The binder covered a largely hydrophobic stretch of β-strands, bordered by loops and polar side chains, on a flavin reductase like domain-containing protein from a Gemmatimonadota bacterium.

Target sequence: MNDAAKQAVLGAFAHGVYALTVKRQGEEHGIAVTWVSQASLDPAMVVVAVDSTSPTIELIRDAHHFAVSVLHDGQRDLAEKLGRSGGGGSQALKGIRTKPAPISGAPLLADALGWVECRVVATLPSGSHTLVLGEVVEAGLGAGG

Starting minibinder, 75 residues: SDEAQLQFLKTLIAIAKLFKEEFKKGKVETDYSPEEFKKVIKALKKSAEEAYERFKESNDDEEIIEEQREELAAI

Predicted structure:
Amino acid sequence: MNDAAKQAVLGAFAHGVYALTVKRQGEEHGIAVTWVSQASLDPAMVVVAVDSTSPTIELIRDAHHFAVSVLHDGQRDLAEKLGRSGGGGSQALKGIRTKPAPISGAPLLADALGWVECRVVATLPSGSHTLVLGEVVEAGLGAGG
Amino acid sequence: SDEAQLQFLKTLIAIAKLFKEEFKKGKVETDYSPEEFKKVIKALKKSAEEAYERFKESNDDEEIIEEQREELAAI
Repeated sequence: MNDAAKQAVLGAFAHGVYALTVKRQGEEHGIAVTWVSQASLDPAMVVVAVDSTSPTIELIRDAHHFAVSVLHDGQRDLAEKLGRSGGGGSQALKGIRTKPAPISGAPLLADALGWVECRVVATLPSGSHTLVLGEVVEAGLGAGG
Repeated sequence: SDEAQLQFLKTLIAIAKLFKEEFKKGKVETDYSPEEFKKVIKALKKSAEEAYERFKESNDDEEIIEEQREELAAI
């Protein structure tokens, strides 16, 4: 396989920018994710790819809920901050305006375009990433939407 | 666009196939009972079927349409 061609083609895939957040026993975590897809229309479900080495995966399983905030172009600083924090933790959310999600309290990024709160349905290791399947139980627009 | 609709359809088919097959292998981690998770798989397949119908309505490439129908039927 041509490694240079592989890298160039995979790097050209368009991705959105999202924040995945979770709250577990009072502790809030957030990470930037770039692969989110709708997985079901009714009931509404989403799938998110999370680096399998991220400690956030176990927090998601233990909390049974997570939230995904959709970021807009003007929020590149937030995405970089979340990405630089090495897979999340409460430090990644410091200085970011958040509101608690209605069911789990997962931090919603207040200035995002919008958000969904999900109940965890399943997780599945898939190579370097783990797929998290969630059912949408709440949704809303952010101040940026 | 037709390309975006096709990519979305392929993604839904892939997700449904993946979770179904990996569930059979015992690799899916879930608190759902087997009966409850089978309903999840049905919902994933139904969403792919709905995306297929929308793609078929807006696309005239019969070979691609038939290919996606066969992939969908294999779920």

On the target, Ala39, Met45, Val47, Val121, Ala122, Leu124 and Leu133 formed a nonpolar floor, with Ser40 and Leu41 at one edge. Two binder helices lay across this surface, and the loop between them hydrogen-bonded to the backbone of target Val121 and Thr123. All structures and binding effects described here were predicted, not measured. Each mutant was made from the best design so far, called the template.

The first mutant carried K24E, at a lysine of the binder's first helix that had no stable contact with the target. When this replacement was introduced, predicted binding improved, and the mutant became the template. Glu24 made no stable contact either. The charge reversal may have helped electrostatically, but the contacts did not explain the gain.

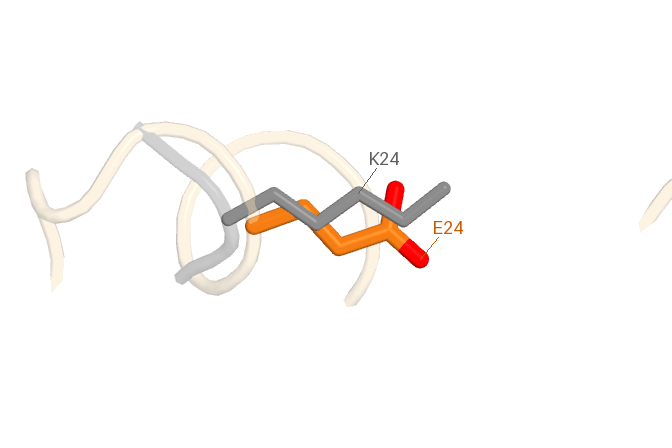
The K24E site, with the old side chain gray and the new one orange; target residues, blue in close-ups, were too distant to draw. In every panel, a dashed line is a polar contact in that particular model; the description keeps to bonds found in a majority of the models.

F8Y and L44Y changed binder Phe8, which rested on target Gln38, and Leu44, which rested on target Ala39. The predicted interface was far worse than the template's, and no reliable bound arrangement emerged. Tyrosine may have been too bulky and polar for the floor beneath position 44, although the two effects could not be separated.

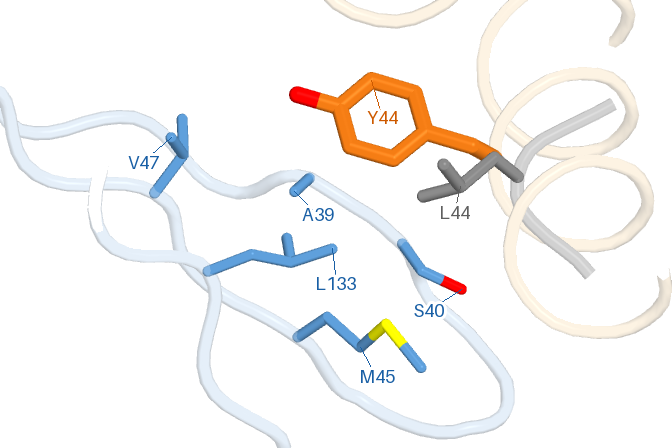
L44Y beside target Ala39, Met45, Val47 and Leu133.

F19W, E29D and S47N came together. Phe19 lay on target Leu124 and Leu133, while Glu29 formed a salt bridge with target Arg61 and a backbone hydrogen bond with Thr123. Ser47 hydrogen-bonded to target Ser40 and the Leu41 backbone. In the computed comparison, the template held a large advantage. The mutant could not be placed with confidence, perhaps because three closely fitted side chains had changed size at once.

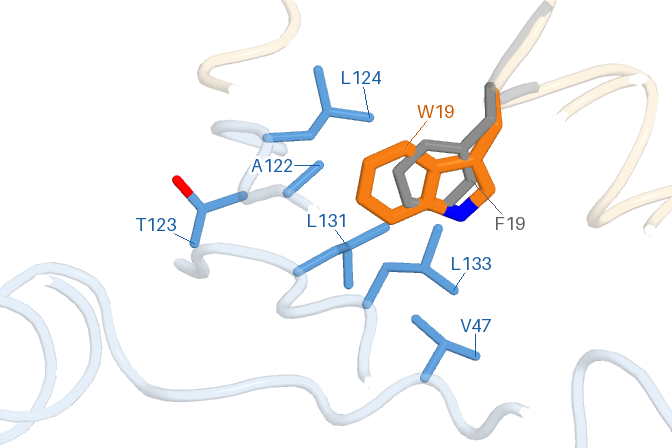
F19W among target Val47, Leu124, Leu131 and Leu133.

F8Y, E29Y and L44A replaced the side chains that met target Gln38, Arg61 and Ala39, respectively. This mutant's affinity was estimated to be far lower than the template's, and its position was uncertain. Loss of a charge pair and of nonpolar bulk could both have contributed.

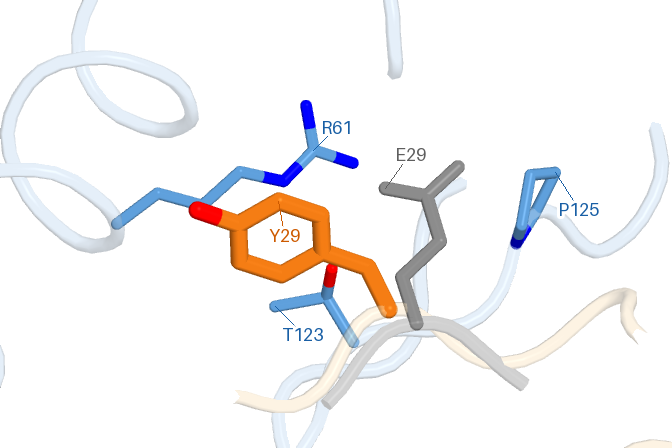
E29Y near target Arg61, Thr123 and Pro125.

F8N, V40S and S47V altered Phe8 on target Gln38, Val40 on target Met45 and Val121, and Ser47 at the target's Ser40 edge. Given these replacements, modelled binding dropped steeply, leaving no dependable complex. The mutant made two hydrophobic positions polar and removed a hydrogen-bonding hydroxyl, which plausibly mismatched both floor and edge.

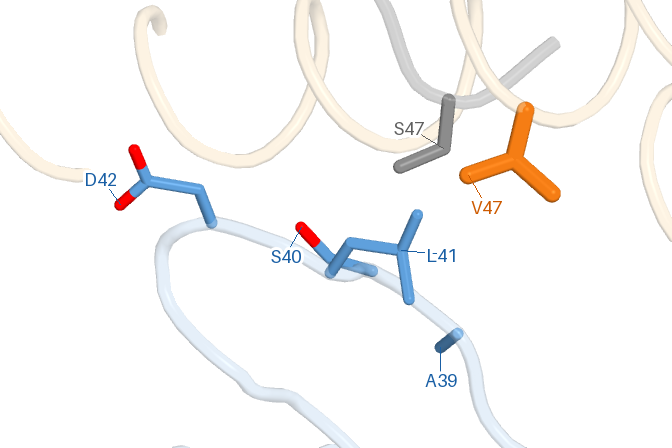
S47V beside target Ala39, Ser40, Leu41 and Asp42.

E22P replaced a glutamate of the first helix that leaned on target Leu124. With proline introduced, predicted binding weakened greatly, and no clear binding mode remained. Proline lacks the amide hydrogen needed within a helix, so it probably distorted the segment facing Leu124.

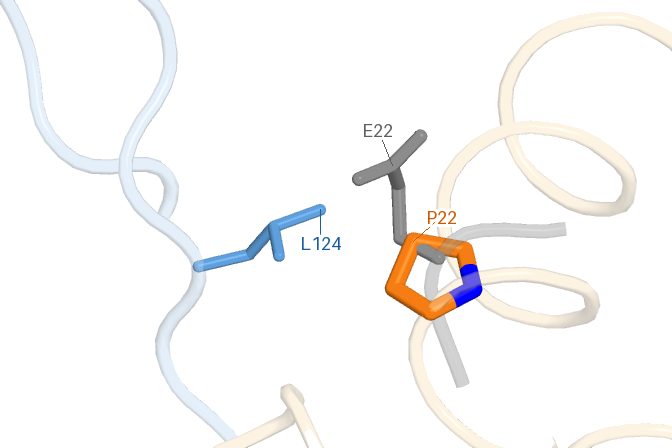
E22P next to target Leu124.

T11I, E22F and Y32D changed Thr11, which grazed target Ser37, Glu22 on target Leu124, and Tyr32 on target Val121. The modelled interface was much poorer than the template's and too uncertain to yield contacts. Putting a carboxylate where an aromatic ring had covered valine was one possible cause.

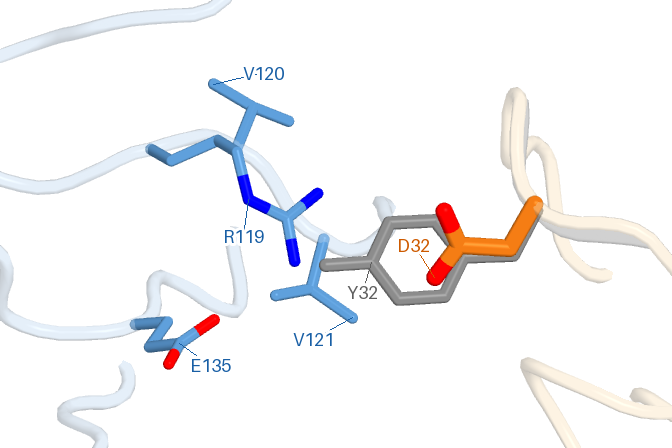
Y32D near target Arg119, Val120, Val121 and Glu135.

T11I, F19M and E29M altered the light contact with target Ser37, the ring on target Leu124 and Leu133, and the salt bridge to target Arg61. Between mutant and template, the prediction strongly favored the template. No trustworthy complex was obtained. Flexible methionines may have substituted poorly for a flat ring and a charge.

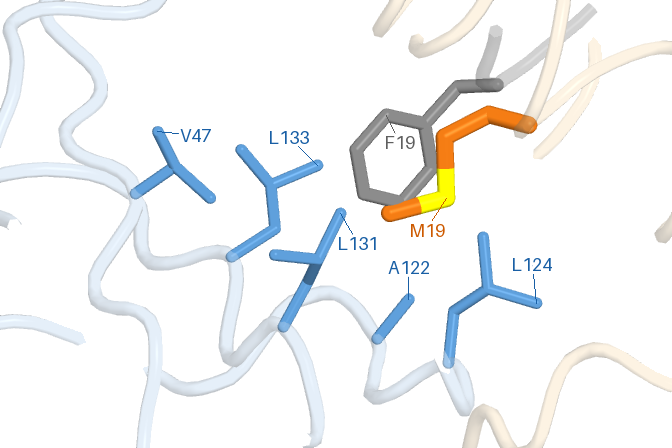
F19M among target Val47, Leu124, Leu131 and Leu133.

F19W and L44V changed Phe19, on target Leu124 and Leu133, and Leu44, on target Ala39. Estimated affinity fell far below the template's, with no well-defined placement. Both replacements were hydrophobic, which suggested a problem of shape: tryptophan might have crowded its site, while valine is shorter than leucine and less suited to a helix.

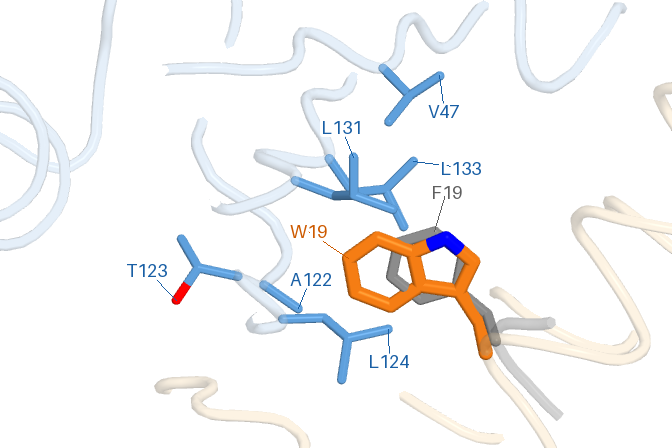
F19W with target Ala122, Leu124, Leu131 and Leu133.

E3L and L44M replaced binder Glu3, which had no lasting target contact, and Leu44 over target Ala39. Predicted binding rose, and both replacements joined K24E in the template. Leu3 found no steady partner, whereas Met44 lightly touched target Ala39, Ser40, Met45 and Leu133. An unbranched, pliable side chain may have followed this surface better than leucine, bulky tyrosine or the shorter alanine and valine, but no mutant isolated its contribution.

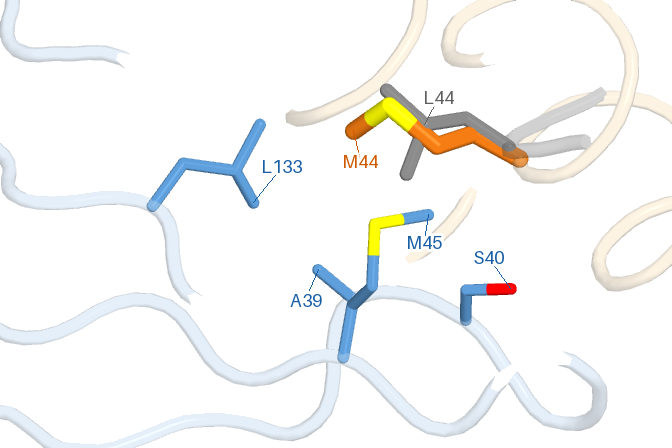
L44M beside target Ala39, Ser40, Met45 and Leu133.

T11Y and E29S changed Thr11, which brushed target Ser37, and Glu29, the partner of target Arg61 and Thr123. When they were introduced, computed binding weakened sharply. Tyr11 lay against Ser37 and hydrogen-bonded to the target's Gln38 backbone, while Ser29 kept the backbone bond but lost the salt bridge. Binder Met44 settled onto target Met45, but Ile15 lost target Val47 and Phe19 lost target Leu131, a contact present in the template. The new interactions apparently did not repay these losses.

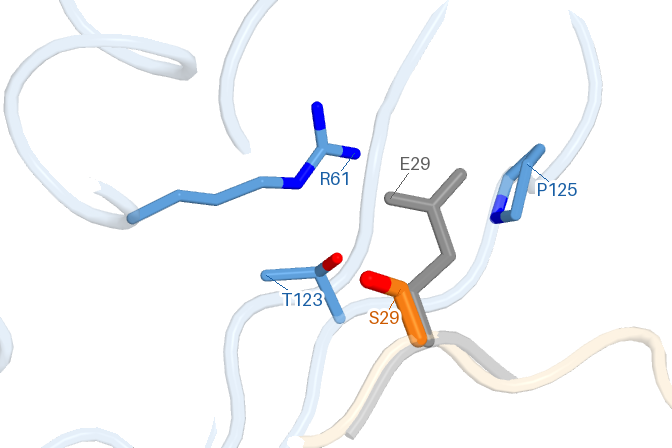
E29S near target Arg61, Thr123 and Pro125.

R54E reversed the charge of a second-helix arginine with no stable target contact. The predicted interface was about equal to that of the template, which was retained. Glu54 also lacked a steady partner. Set beside K24E, this suggested that added negative charge was not helpful everywhere.

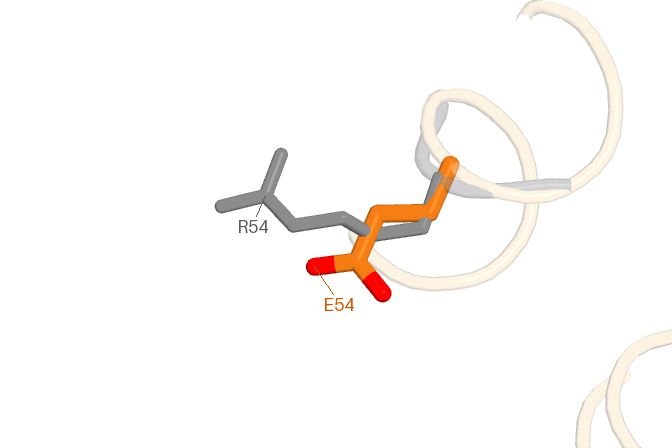
The R54E site, with no target residue near enough to draw.

L12T, E29W and Y32N replaced Leu12 on target Ala39, Glu29 at target Arg61, and Tyr32 on target Val121. The computed advantage went to the template by a wide margin. Thr12 hydrogen-bonded to the Ala39 backbone, Trp29 lay against Arg61, and Asn32 bonded to target Arg119 and the Val121 backbone. Despite further gains nearby, the salt bridge disappeared, as did the contacts of Ile15 with target Val47 and Phe19 with target Leu131, and the bond from Ser47 to target Ser40. New polar contacts seemed a poor exchange for the original fit.

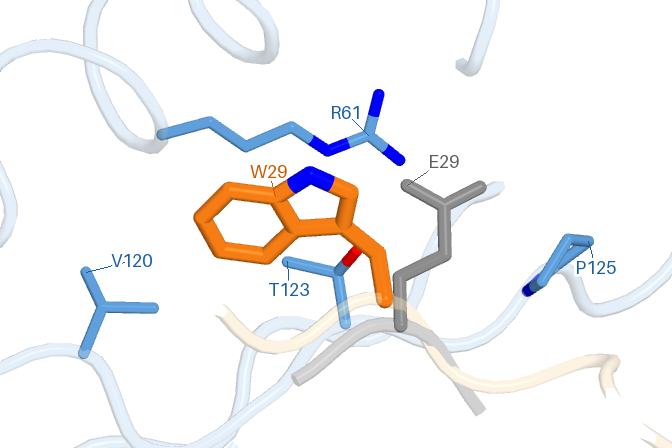
E29W near target Arg61, Val120, Thr123 and Pro125.

T11L, F19Y and S47A changed Thr11 near target Ser37, Phe19 on target Leu124, Leu131 and Leu133, and Ser47 at target Ser40 and Leu41. Affinity was estimated to be far below the template's, and the bound geometry was unresolved. Adding a hydroxyl among leucines and removing one from a polar site could each have been costly.

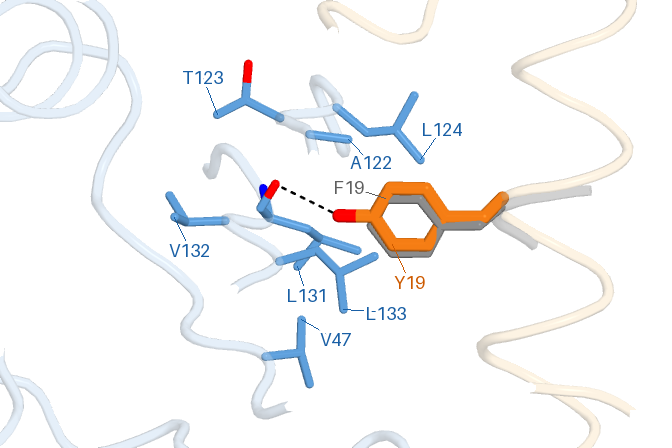
F19Y among target Val47, Leu124, Leu131 and Leu133.

Of the binder residues changed by E21D, A43I and A51V, only Ala43 had a steady contact, with target Pro43. Given this combination, modelled binding rose, and all three entered the template. Ile43 reached target Met45 as well as Pro43, Val51 grazed target Leu41, and Asp21 made no stable contact. Wider hydrophobic coverage was a likely explanation, though no single replacement could be credited.

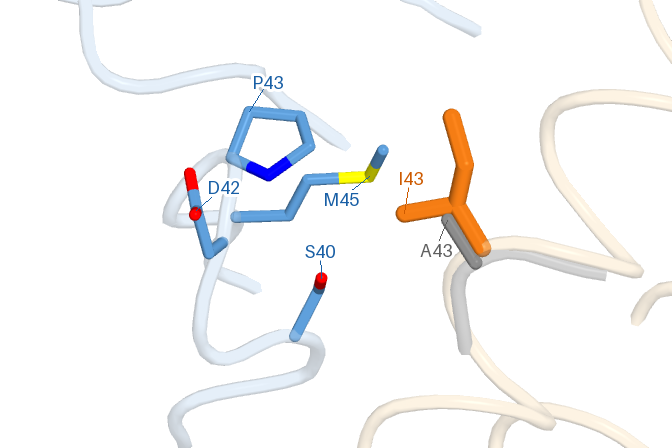
A43I beside target Ser40, Asp42, Pro43 and Met45.

F8Q, I43L and S47D altered Phe8, now on target Gln38 and Leu41, Ile43 on target Pro43 and Met45, and Ser47 at target Ser40 and Leu41. With these introduced, predicted binding weakened greatly. Gln8 kept only Leu41, and Leu43 only Pro43. Asp47 bonded to the backbone of target Leu41 and Asp42 but lost the hydrogen bond to Ser40, and packing shifted across the floor. Reduced coverage at positions 8 and 43 and repulsion from Asp42 may both have mattered.

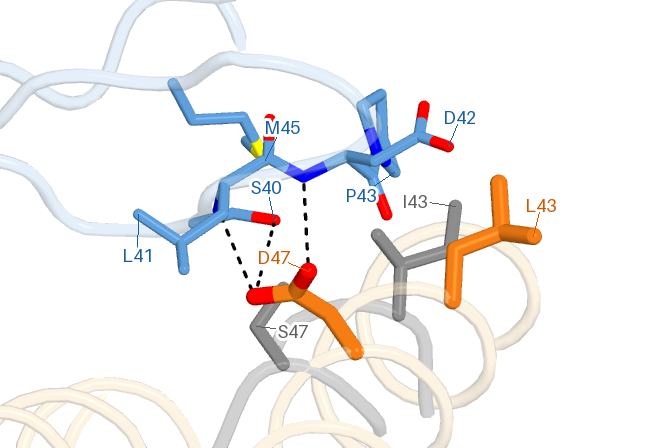
S47D and I43L with target Ser40, Leu41, Asp42, Pro43 and Met45.

F37Q replaced a second-helix ring that covered target Val121 and Ala122. The predicted interface was far worse than the template's. Gln37 made no stable contact, and binder Phe19 lost target Leu131, although binder Phe23 and Val28 gained contact with Ala122. This single replacement implied that the ring supplied nonpolar packing that a polar amide could not.

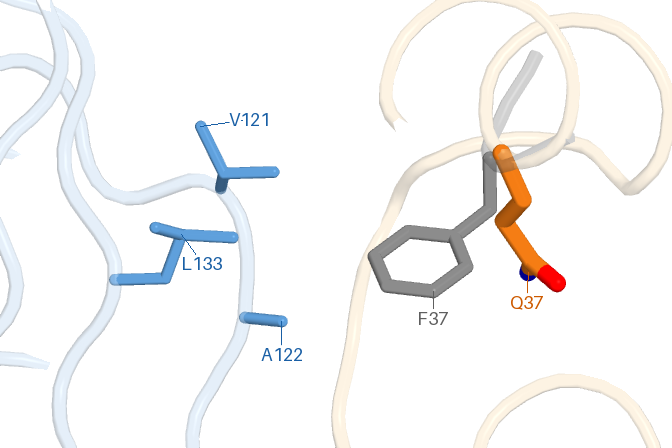
F37Q near target Val121, Ala122 and Leu133.

F8M, E22Y and S47Q changed Phe8 on target Gln38 and Leu41, Glu22 on target Leu124, and the serine bonded to target Ser40 and Leu41. The computed comparison heavily favored the template, and the mutant had no convincing placement. Glutamine may have been too long for the serine's site, but the other replacements could have shared responsibility.

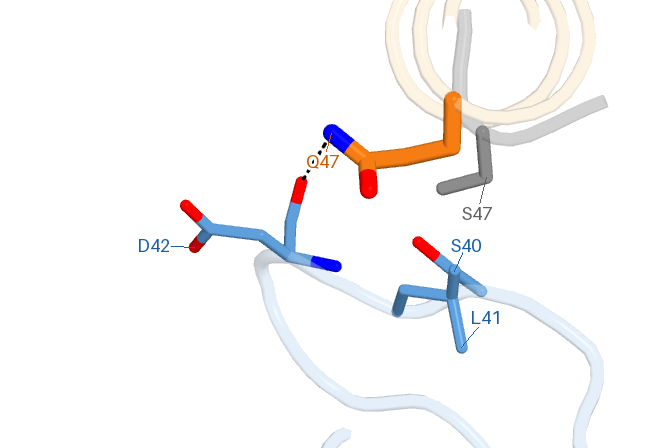
S47Q beside target Ser40, Leu41 and Asp42.

The best design overall carried E3L, E21D, K24E, A43I, L44M and A51V. It was predicted to bind far better than the starting binder, through a confidently modelled interface.

Final sequence: SDLAQLQFLKTLIAIAKLFKDEFEKGKVETDYSPEEFKKVIKIMKKSAEEVYERFKESNDDEEIIEEQREELAAI

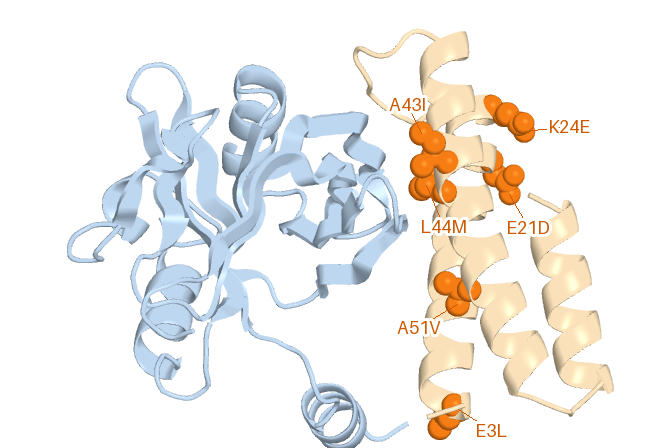
The final complex, with the target pale blue, the binder pale orange and the side chains that differ from the start as orange spheres.

The predictions favored well-fitted hydrophobic side chains across the target's strands. These included phenylalanine at binder position 19 over Leu124, Leu131 and Leu133, and at 37 over Val121 and Ala122. The favored combinations also placed isoleucine at 43 against target Pro43 and Met45, and methionine at 44 against target Ala39 and Leu133. Binder Phe8, Leu12, Ile15, Leu18, Tyr32 and Val40 completed the cover.

At the margins, the predictions favored a small hydrogen-bonding serine at binder position 47 and a loop whose Glu29 and Thr30 bonded to the target's backbone. Every mutant lacking Glu29 fared poorly, although each carried other replacements and the salt bridge to target Arg61 was absent from the final model. Proline at binder position 22 and glutamine at 37 were disfavored on their own. Evidence from combined replacements also argued against resizing Phe19 or Ser47, and against trading hydrophobic packing for additional polar contacts.